The target is a DUF2218 domain-containing protein from Hyphomicrobiales.

Target sequence: MPVSEARIQSEYAQRYVGQLCKHFQHKLPVEYRAGTPTATGHITFEFGSCDLVGEDEILTMRAVAETEDDLRRLEDVLARHLERFAFRDNPPIVWADAA

Starting nanobody, numbered sequentially along the chain: DVQLVESGGGLVQAGGSLRLSCAASGFTFSDYTMYWGRQAPGKGREWVSGIVANGSVAAYASSVKGRFTISRDNAKNTLYLQMNNLKPEDTALYYCVKARSANSISLRGFSPYDYWGQGTQVTVSS

Computed backbone of the complex, before any changes:
Amino acid sequence: MPVSEARIQSEYAQRYVGQLCKHFQHKLPVEYRAGTPTATGHITFEFGSCDLVGEDEILTMRAVAETEDDLRRLEDVLARHLERFAFRDNPPIVWADAA
Amino acid sequence: DVQLVESGGGLVQAGGSLRLSCAASGFTFSDYTMYWGRQAPGKGREWVSGIVANGSVAAYASSVKGRFTISRDNAKNTLYLQMNNLKPEDTALYYCVKARSANSISLRGFSPYDYWGQGTQVTVSS
């Protein structure tokens, strides 16, 4: 299955995990564990899923989908939502192949 | 209506340079990540380079890194690709591409929701 990963430098990494998970939890299956030093989340979409980890000022988003087109859709959804929350530092989001 | 009009293509000898331009209209150019893509004869569409809306981050395919430079002029609604040290394998129809995001680039390729221009031909002779 295609996988994409973004590693985002932000002092708000744990907050962004929470904001993304909280936004989707009323519409989609979400597992969210708040915390410091580490916050984690998992969001299940109809067309894929995403693991989120906020730790050490790094937000890691790992997206998985069955097709490349669905993976690109998932990347766009996650990026657009993060951009709305991340107005303070507006960190760039670069999606790449995961190892 | 979104319009992307590419120009600057042509025939060039290997080792030469070209600068492509893309004039954008019908949307707020400065709000969107932009890409260059290309398609060689008989091949699929290839992601070449991308730049976020404010120009602060750019990324490149490994095949062009160090030779190509993407830039944008948001005051002129224009995207650029400076292509140096051109090789025959760079021969392709080059497309300006509008992404849906402002601050995100995907190195994995294009989204089905990306909007494509008509393209400008670059031919590199050996």

All structures and binding effects described here come from computation rather than measurement.

## Mutant 1: L107F

In the binder's CDR3, L107 rests against target V94 and A96 and pairs its backbone with W95. Should L107F be made, recognition of the target is predicted to deteriorate sharply. The backbone pairing and A96 contact survive, but the V94 contact is lost, and binder R108, G109 and S111 also lose contacts. The ring probably fits this strand less well than leucine.

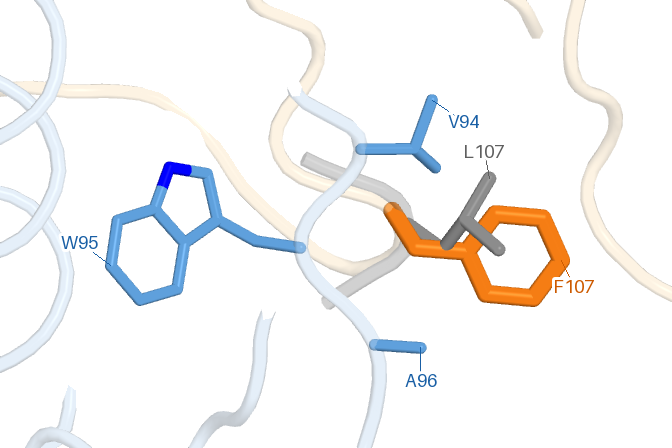
L107F beside target V94, W95 and A96, with the old side chain gray, the new one orange and target residues blue. The close-ups each come from a single predicted structure, whose polar contacts are dashed; the text goes by what most predictions agree on, which may be fewer bonds.

## Mutant 2: R100T

Binder R100, in CDR3, lies near another positive charge, target R80. The predicted verdict on R100T is essentially unchanged binding, and the mutation is not retained. Threonine removes the repulsion and hydrogen-bonds to target D76, but binder G109 loses its backbone bond to R72, which may offset the gain.

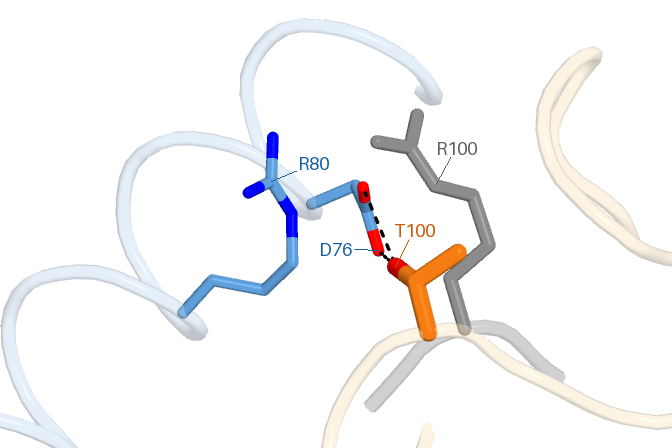
R100T with target D76 and R80.

## Mutant 3: S111R

CDR3 residue S111 touches R72 and hydrogen-bonds to D76 on the target's helix. The modeled complex suggests that S111R loosens binding. Arginine forms a salt bridge with target E75, but binder N103, G109 and P112 each lose a contact. Its length may unsettle the loop despite the complementary charge.

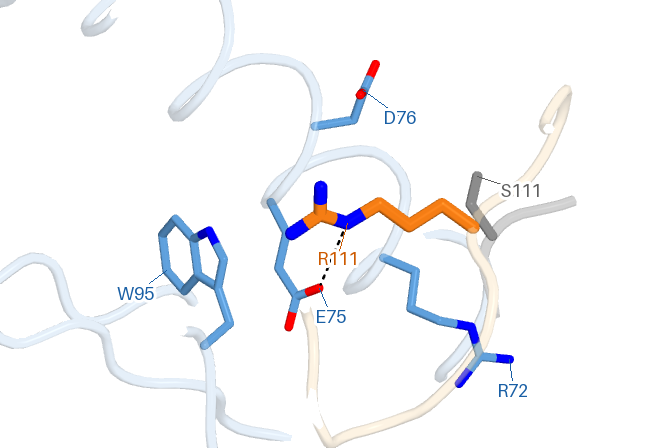
S111R with target R72, E75, D76 and W95.

## Mutant 4: S111D

S111D puts an acid in place of the same serine, beside target R72 and D76. Relative to the working design, this is predicted to make a poorer binder. Both serine contacts disappear, and the aspartate probably repels D76.

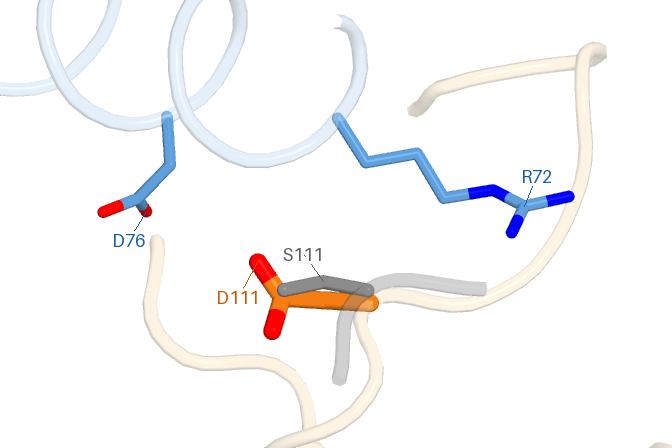
S111D with target R72 and D76.

## Mutant 5: S106W

S106W replaces a CDR3 serine that hydrogen-bonds to target R72 and E75. The computed hold on the target is much looser. No reliable bound arrangement emerges, so contacts cannot explain the loss, although tryptophan may simply be too large.

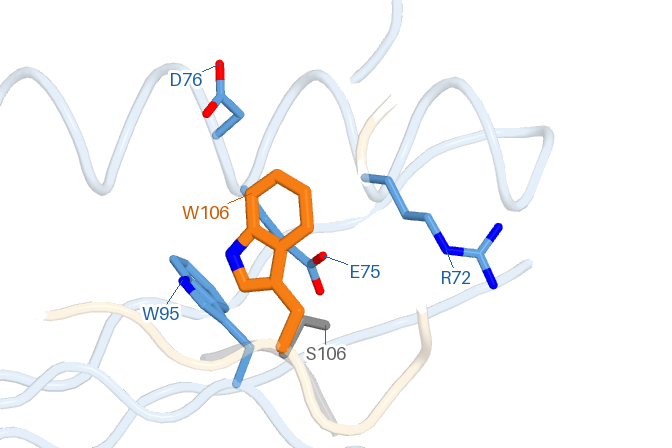
S106W with target R72, E75, D76 and W95.

## Mutant 6: L107W

L107W enlarges the leucine lying over target V94 and A96. Should it be made, recognition is expected to deteriorate greatly. The placement of this mutant is uncertain, but together with L107F it suggests that the site tolerates aromatic bulk poorly.

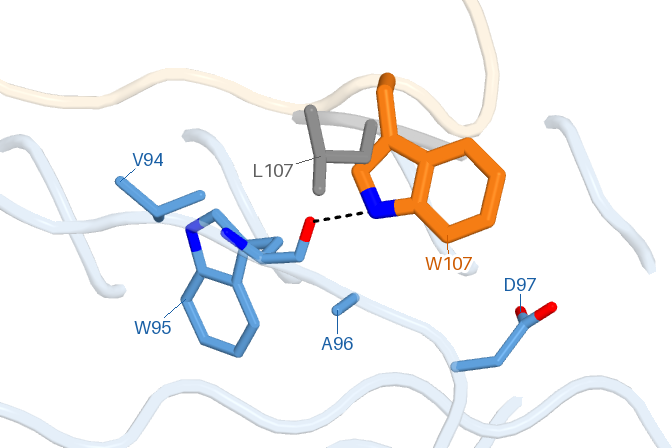
L107W with target V94, W95, A96 and D97.

## Mutant 7: R108Y

CDR3 residue R108 forms salt bridges with target E68 and D97, bonds to the V3 backbone and touches S4, L71 and A96. The computed verdict on R108Y is roughly unchanged binding, so arginine stays. Tyrosine makes no lasting contact, while binder R100 and Y113 gain interactions with target D76. The contacts do not readily explain why losing so much costs so little.

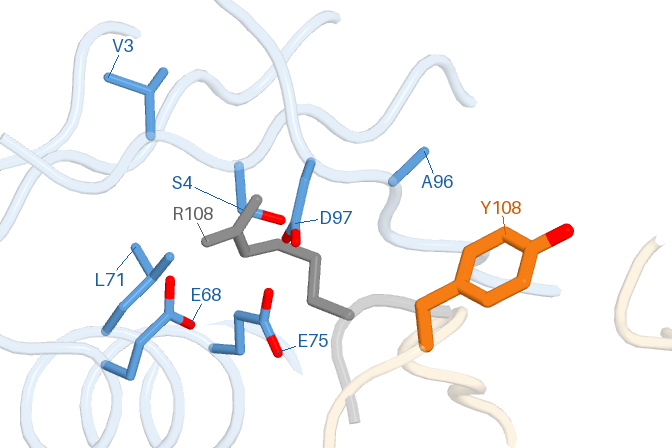
R108Y with target V3, S4, E68, L71, E75, A96 and D97.

## Mutant 8: S106K

S106K substitutes lysine for the serine bonded to target R72 and E75. The model suggests that it greatly loosens binding. Lysine gains a salt bridge with target D76, but the serine's hydrogen bonds vanish and binder R108 lets go of V3, S4 and E68. As with tryptophan, size is the likely problem.

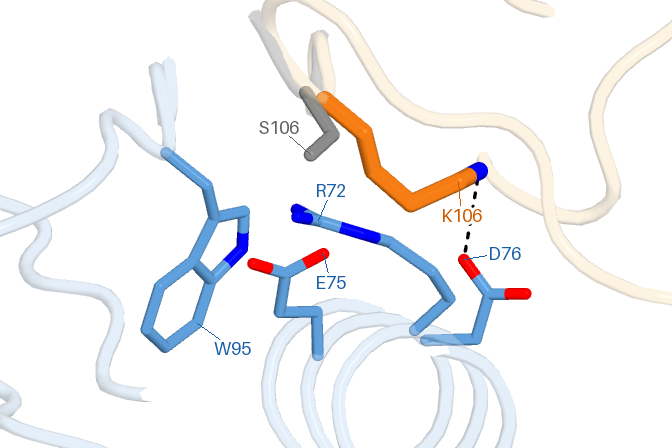
S106K with target R72, E75, D76 and W95.

## Mutant 9: S101D

Binder S101, in CDR3, only grazes target E83. Relative to the working design, S101D is predicted to give a poorer binder. The new carboxylate sits near target D76, where repulsion probably accounts for the loss.

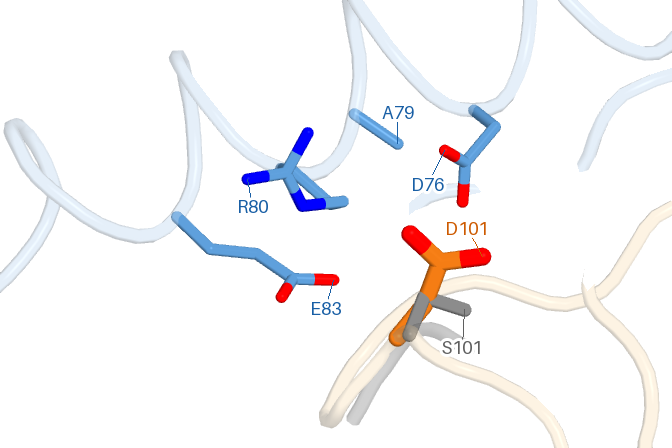
S101D with target D76, A79, R80 and E83.

## Mutant 10: S104P

S104P alters a CDR3 serine that touches target I93 and hydrogen-bonds to its backbone and to W95. The predicted hold becomes far looser, and the complex cannot be modeled with confidence. Proline lacks both a hydroxyl and a backbone NH, and may distort the segment that pairs with the target strand.

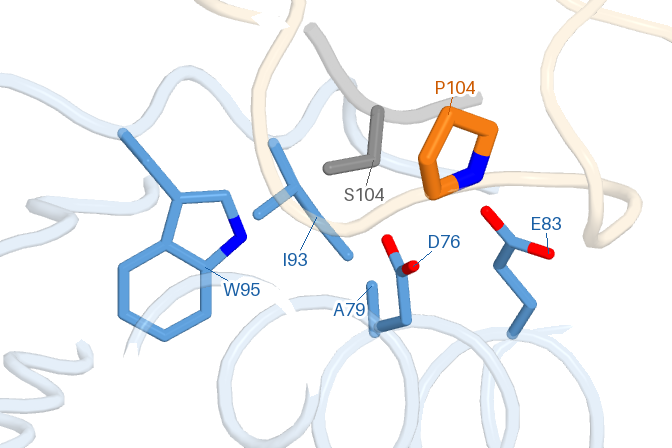
S104P, overlaid on the earlier design's pose, with target D76, A79, E83, I93 and W95.

## Mutant 11: S111Y

S111Y places a ring where serine meets target R72 and D76. Should it be made, recognition is predicted to deteriorate. Tyrosine lies against R72, E75 and D76, but the D76 hydrogen bond goes, and binder G109, P112 and Y113 lose contacts. Bulk again appears to displace the neighboring residues.

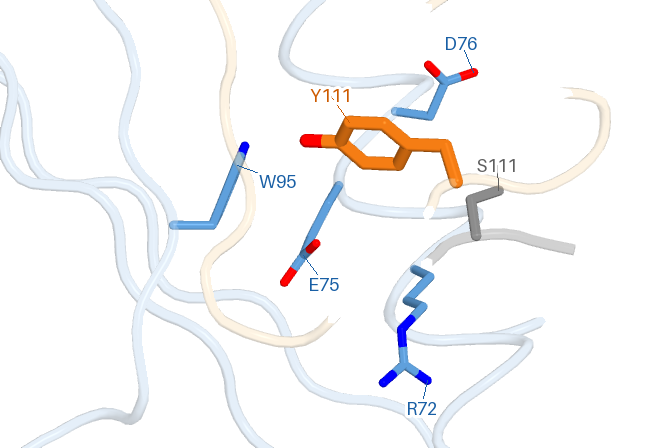
S111Y with target R72, E75, D76 and W95.

## Mutant 12: S101T

S101T adds a methyl group to the serine that brushes target E83. The predicted verdict is improved binding, and this mutant becomes the working design. Threonine lightly touches target D76, A79, R80 and E83. Binder A102 gains a backbone bond to E83, while G109 loses its bond to R72. The methyl may improve the fit without adding aspartate's charge.

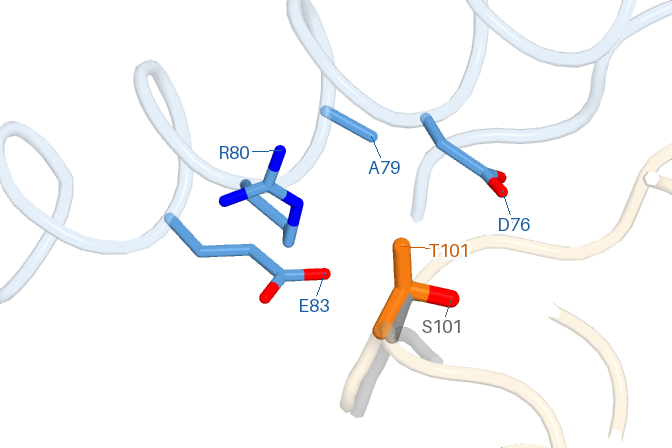
S101T with target D76, A79, R80 and E83.

## Mutant 13: S56N

Binder S56, in CDR2, has no persistent contact with the target. The modeled complex suggests that S56N leaves binding about the same, and it is not adopted. Asparagine also finds no partner, probably because the position is too distant.

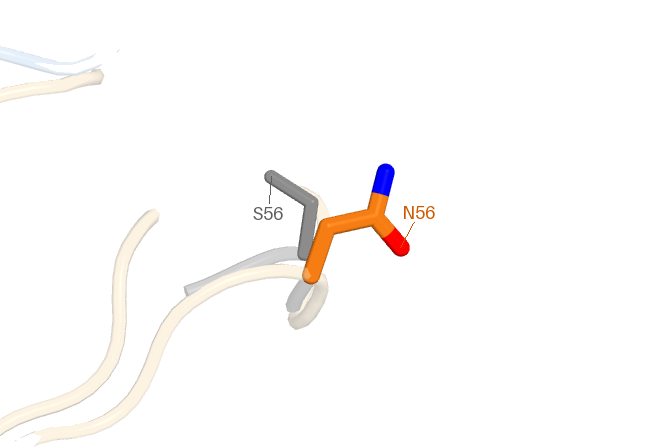
S56N, with no target residue near enough to be drawn.

## Mutant 14: P112Y

In the working design, CDR3 residue P112 rests against target D69 and R73. P112Y is predicted to make a poorer binder. Tyrosine keeps neither contact, and binder S111 loses its bond to D76. Proline's rigidity may help hold this stretch against the helix.

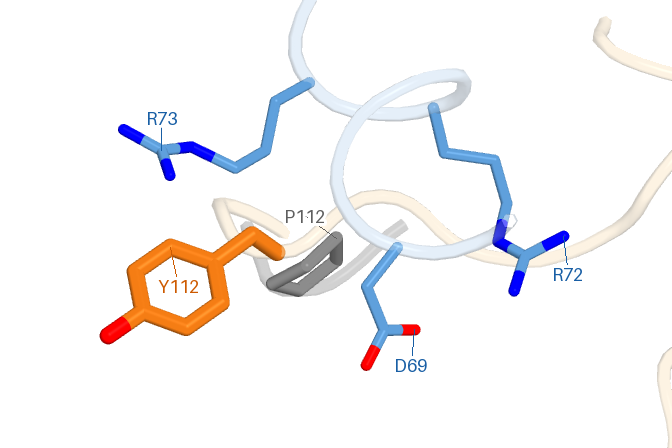
P112Y with target D69, R72 and R73.

## Mutant 15: R100T

R100T now joins S101T, again replacing the arginine near target R80. The computed hold is tighter, and the mutation enters the working design. Threonine hydrogen-bonds to R80, turning a likely repulsion into an attraction. Since the same mutation was neutral beside S101, its benefit appears to depend on T101.

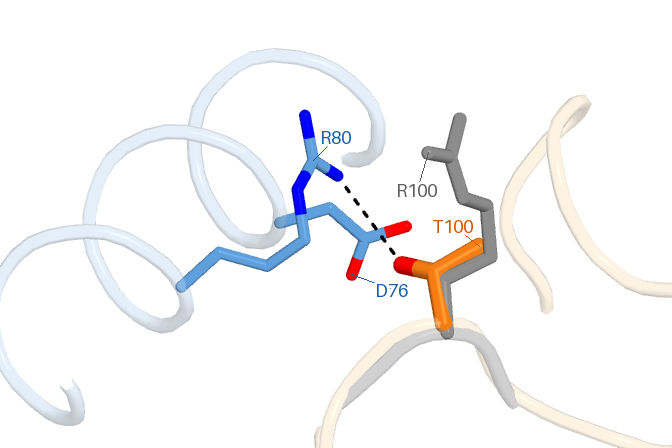
R100T with target D76 and R80.

## Mutant 16: A102I

CDR3 residue A102 bonds to target E83 through its backbone. Should A102I be made, recognition is expected to deteriorate markedly. Isoleucine keeps that bond and presses against E83, but binder N103 loses contacts with E83, P91 and P92. The branched side chain probably crowds its neighbor out of position.

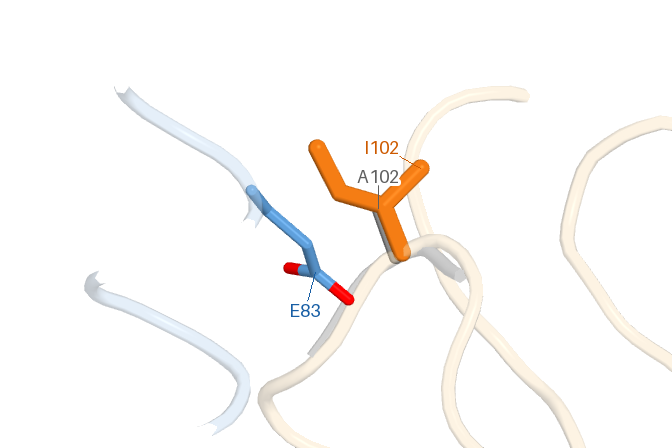
A102I with target E83.

## Mutant 17: S111D

S111D is now combined with T100 and T101, where the serine still contacts target R72 and D76. The predicted verdict is greatly reduced binding. Aspartate again faces D76, and binder P112 loses touch with D69 and R73. Charge repulsion is the likely cause in both backgrounds.

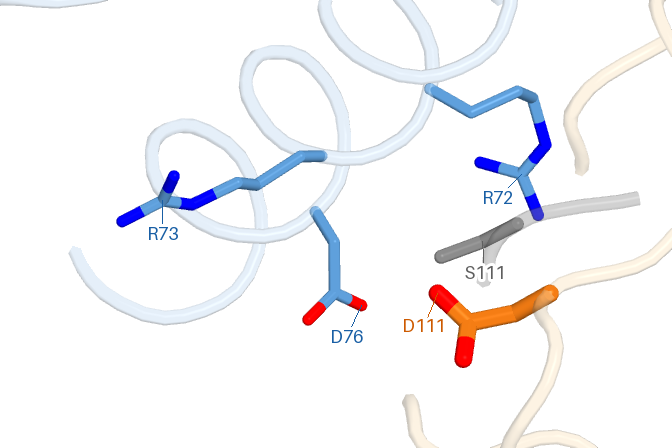
S111D with target R72, R73 and D76.

## Mutant 18: Y113D

CDR3 residue Y113 lies against target R73 and D76. The model suggests that Y113D tightens binding, and it is carried forward. Aspartate stays in contact with R73 and forms a salt bridge with it. Binder T100 and T101 gain contacts with D76, although S111 loses its hydrogen bond there. An acid probably helps here because its partner is basic.

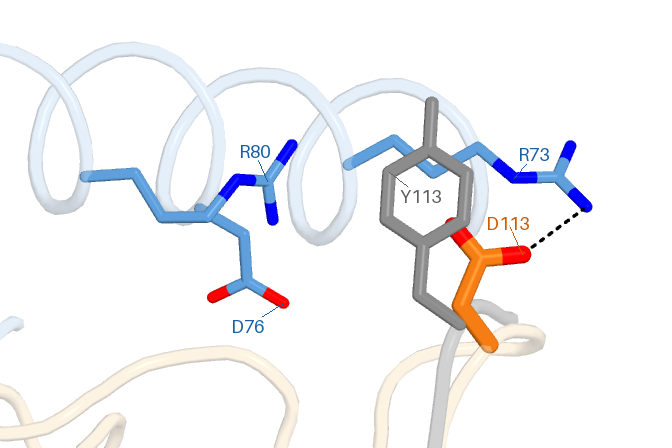
Y113D with target R73, D76 and R80.

## What the target favors

The best design carries R100T, S101T and Y113D. It is predicted to bind far better than the starting nanobody, through a confidently modeled interface.

Final sequence: DVQLVESGGGLVQAGGSLRLSCAASGFTFSDYTMYWGRQAPGKGREWVSGIVANGSVAAYASSVKGRFTISRDNAKNTLYLQMNNLKPEDTALYYCVKATTANSISLRGFSPDDYWGQGTQVTVSS

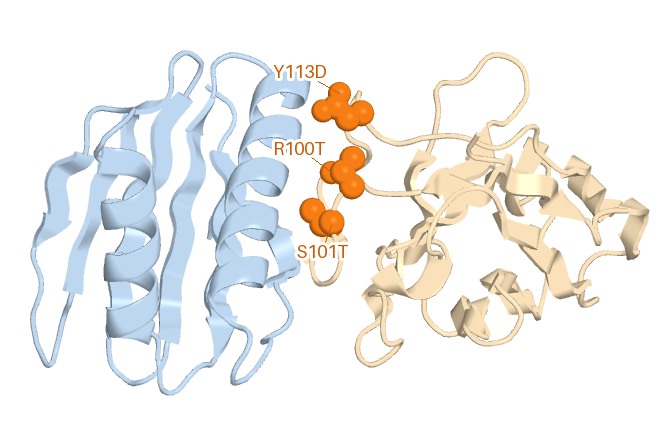
The final complex, with the target pale blue, the binder pale orange and side chains that differ from the start as orange spheres.

CDR3 carries nearly the whole interface, with CDR2 adding a contact between V57 and target P92. Binder residues 103 to 107 run along the target strand from I93 to A96, with N103, I105 and L107 pairing through their backbones. Here the predictions favor alanine at 102, serine at 104 and 106, and leucine at 107. R108 makes extensive contacts, yet tyrosine serves about equally well in the model.

Along the target helix, the predictions favor threonines at binder positions 100 and 101 near D76 and R80, serine at 111, proline at 112, and aspartate at 113 opposite R73. They disfavor acids at 101 and 111 beside D76, proline at 104, and larger side chains at 102, 106, 107, 111 and 112, even where these add a salt bridge.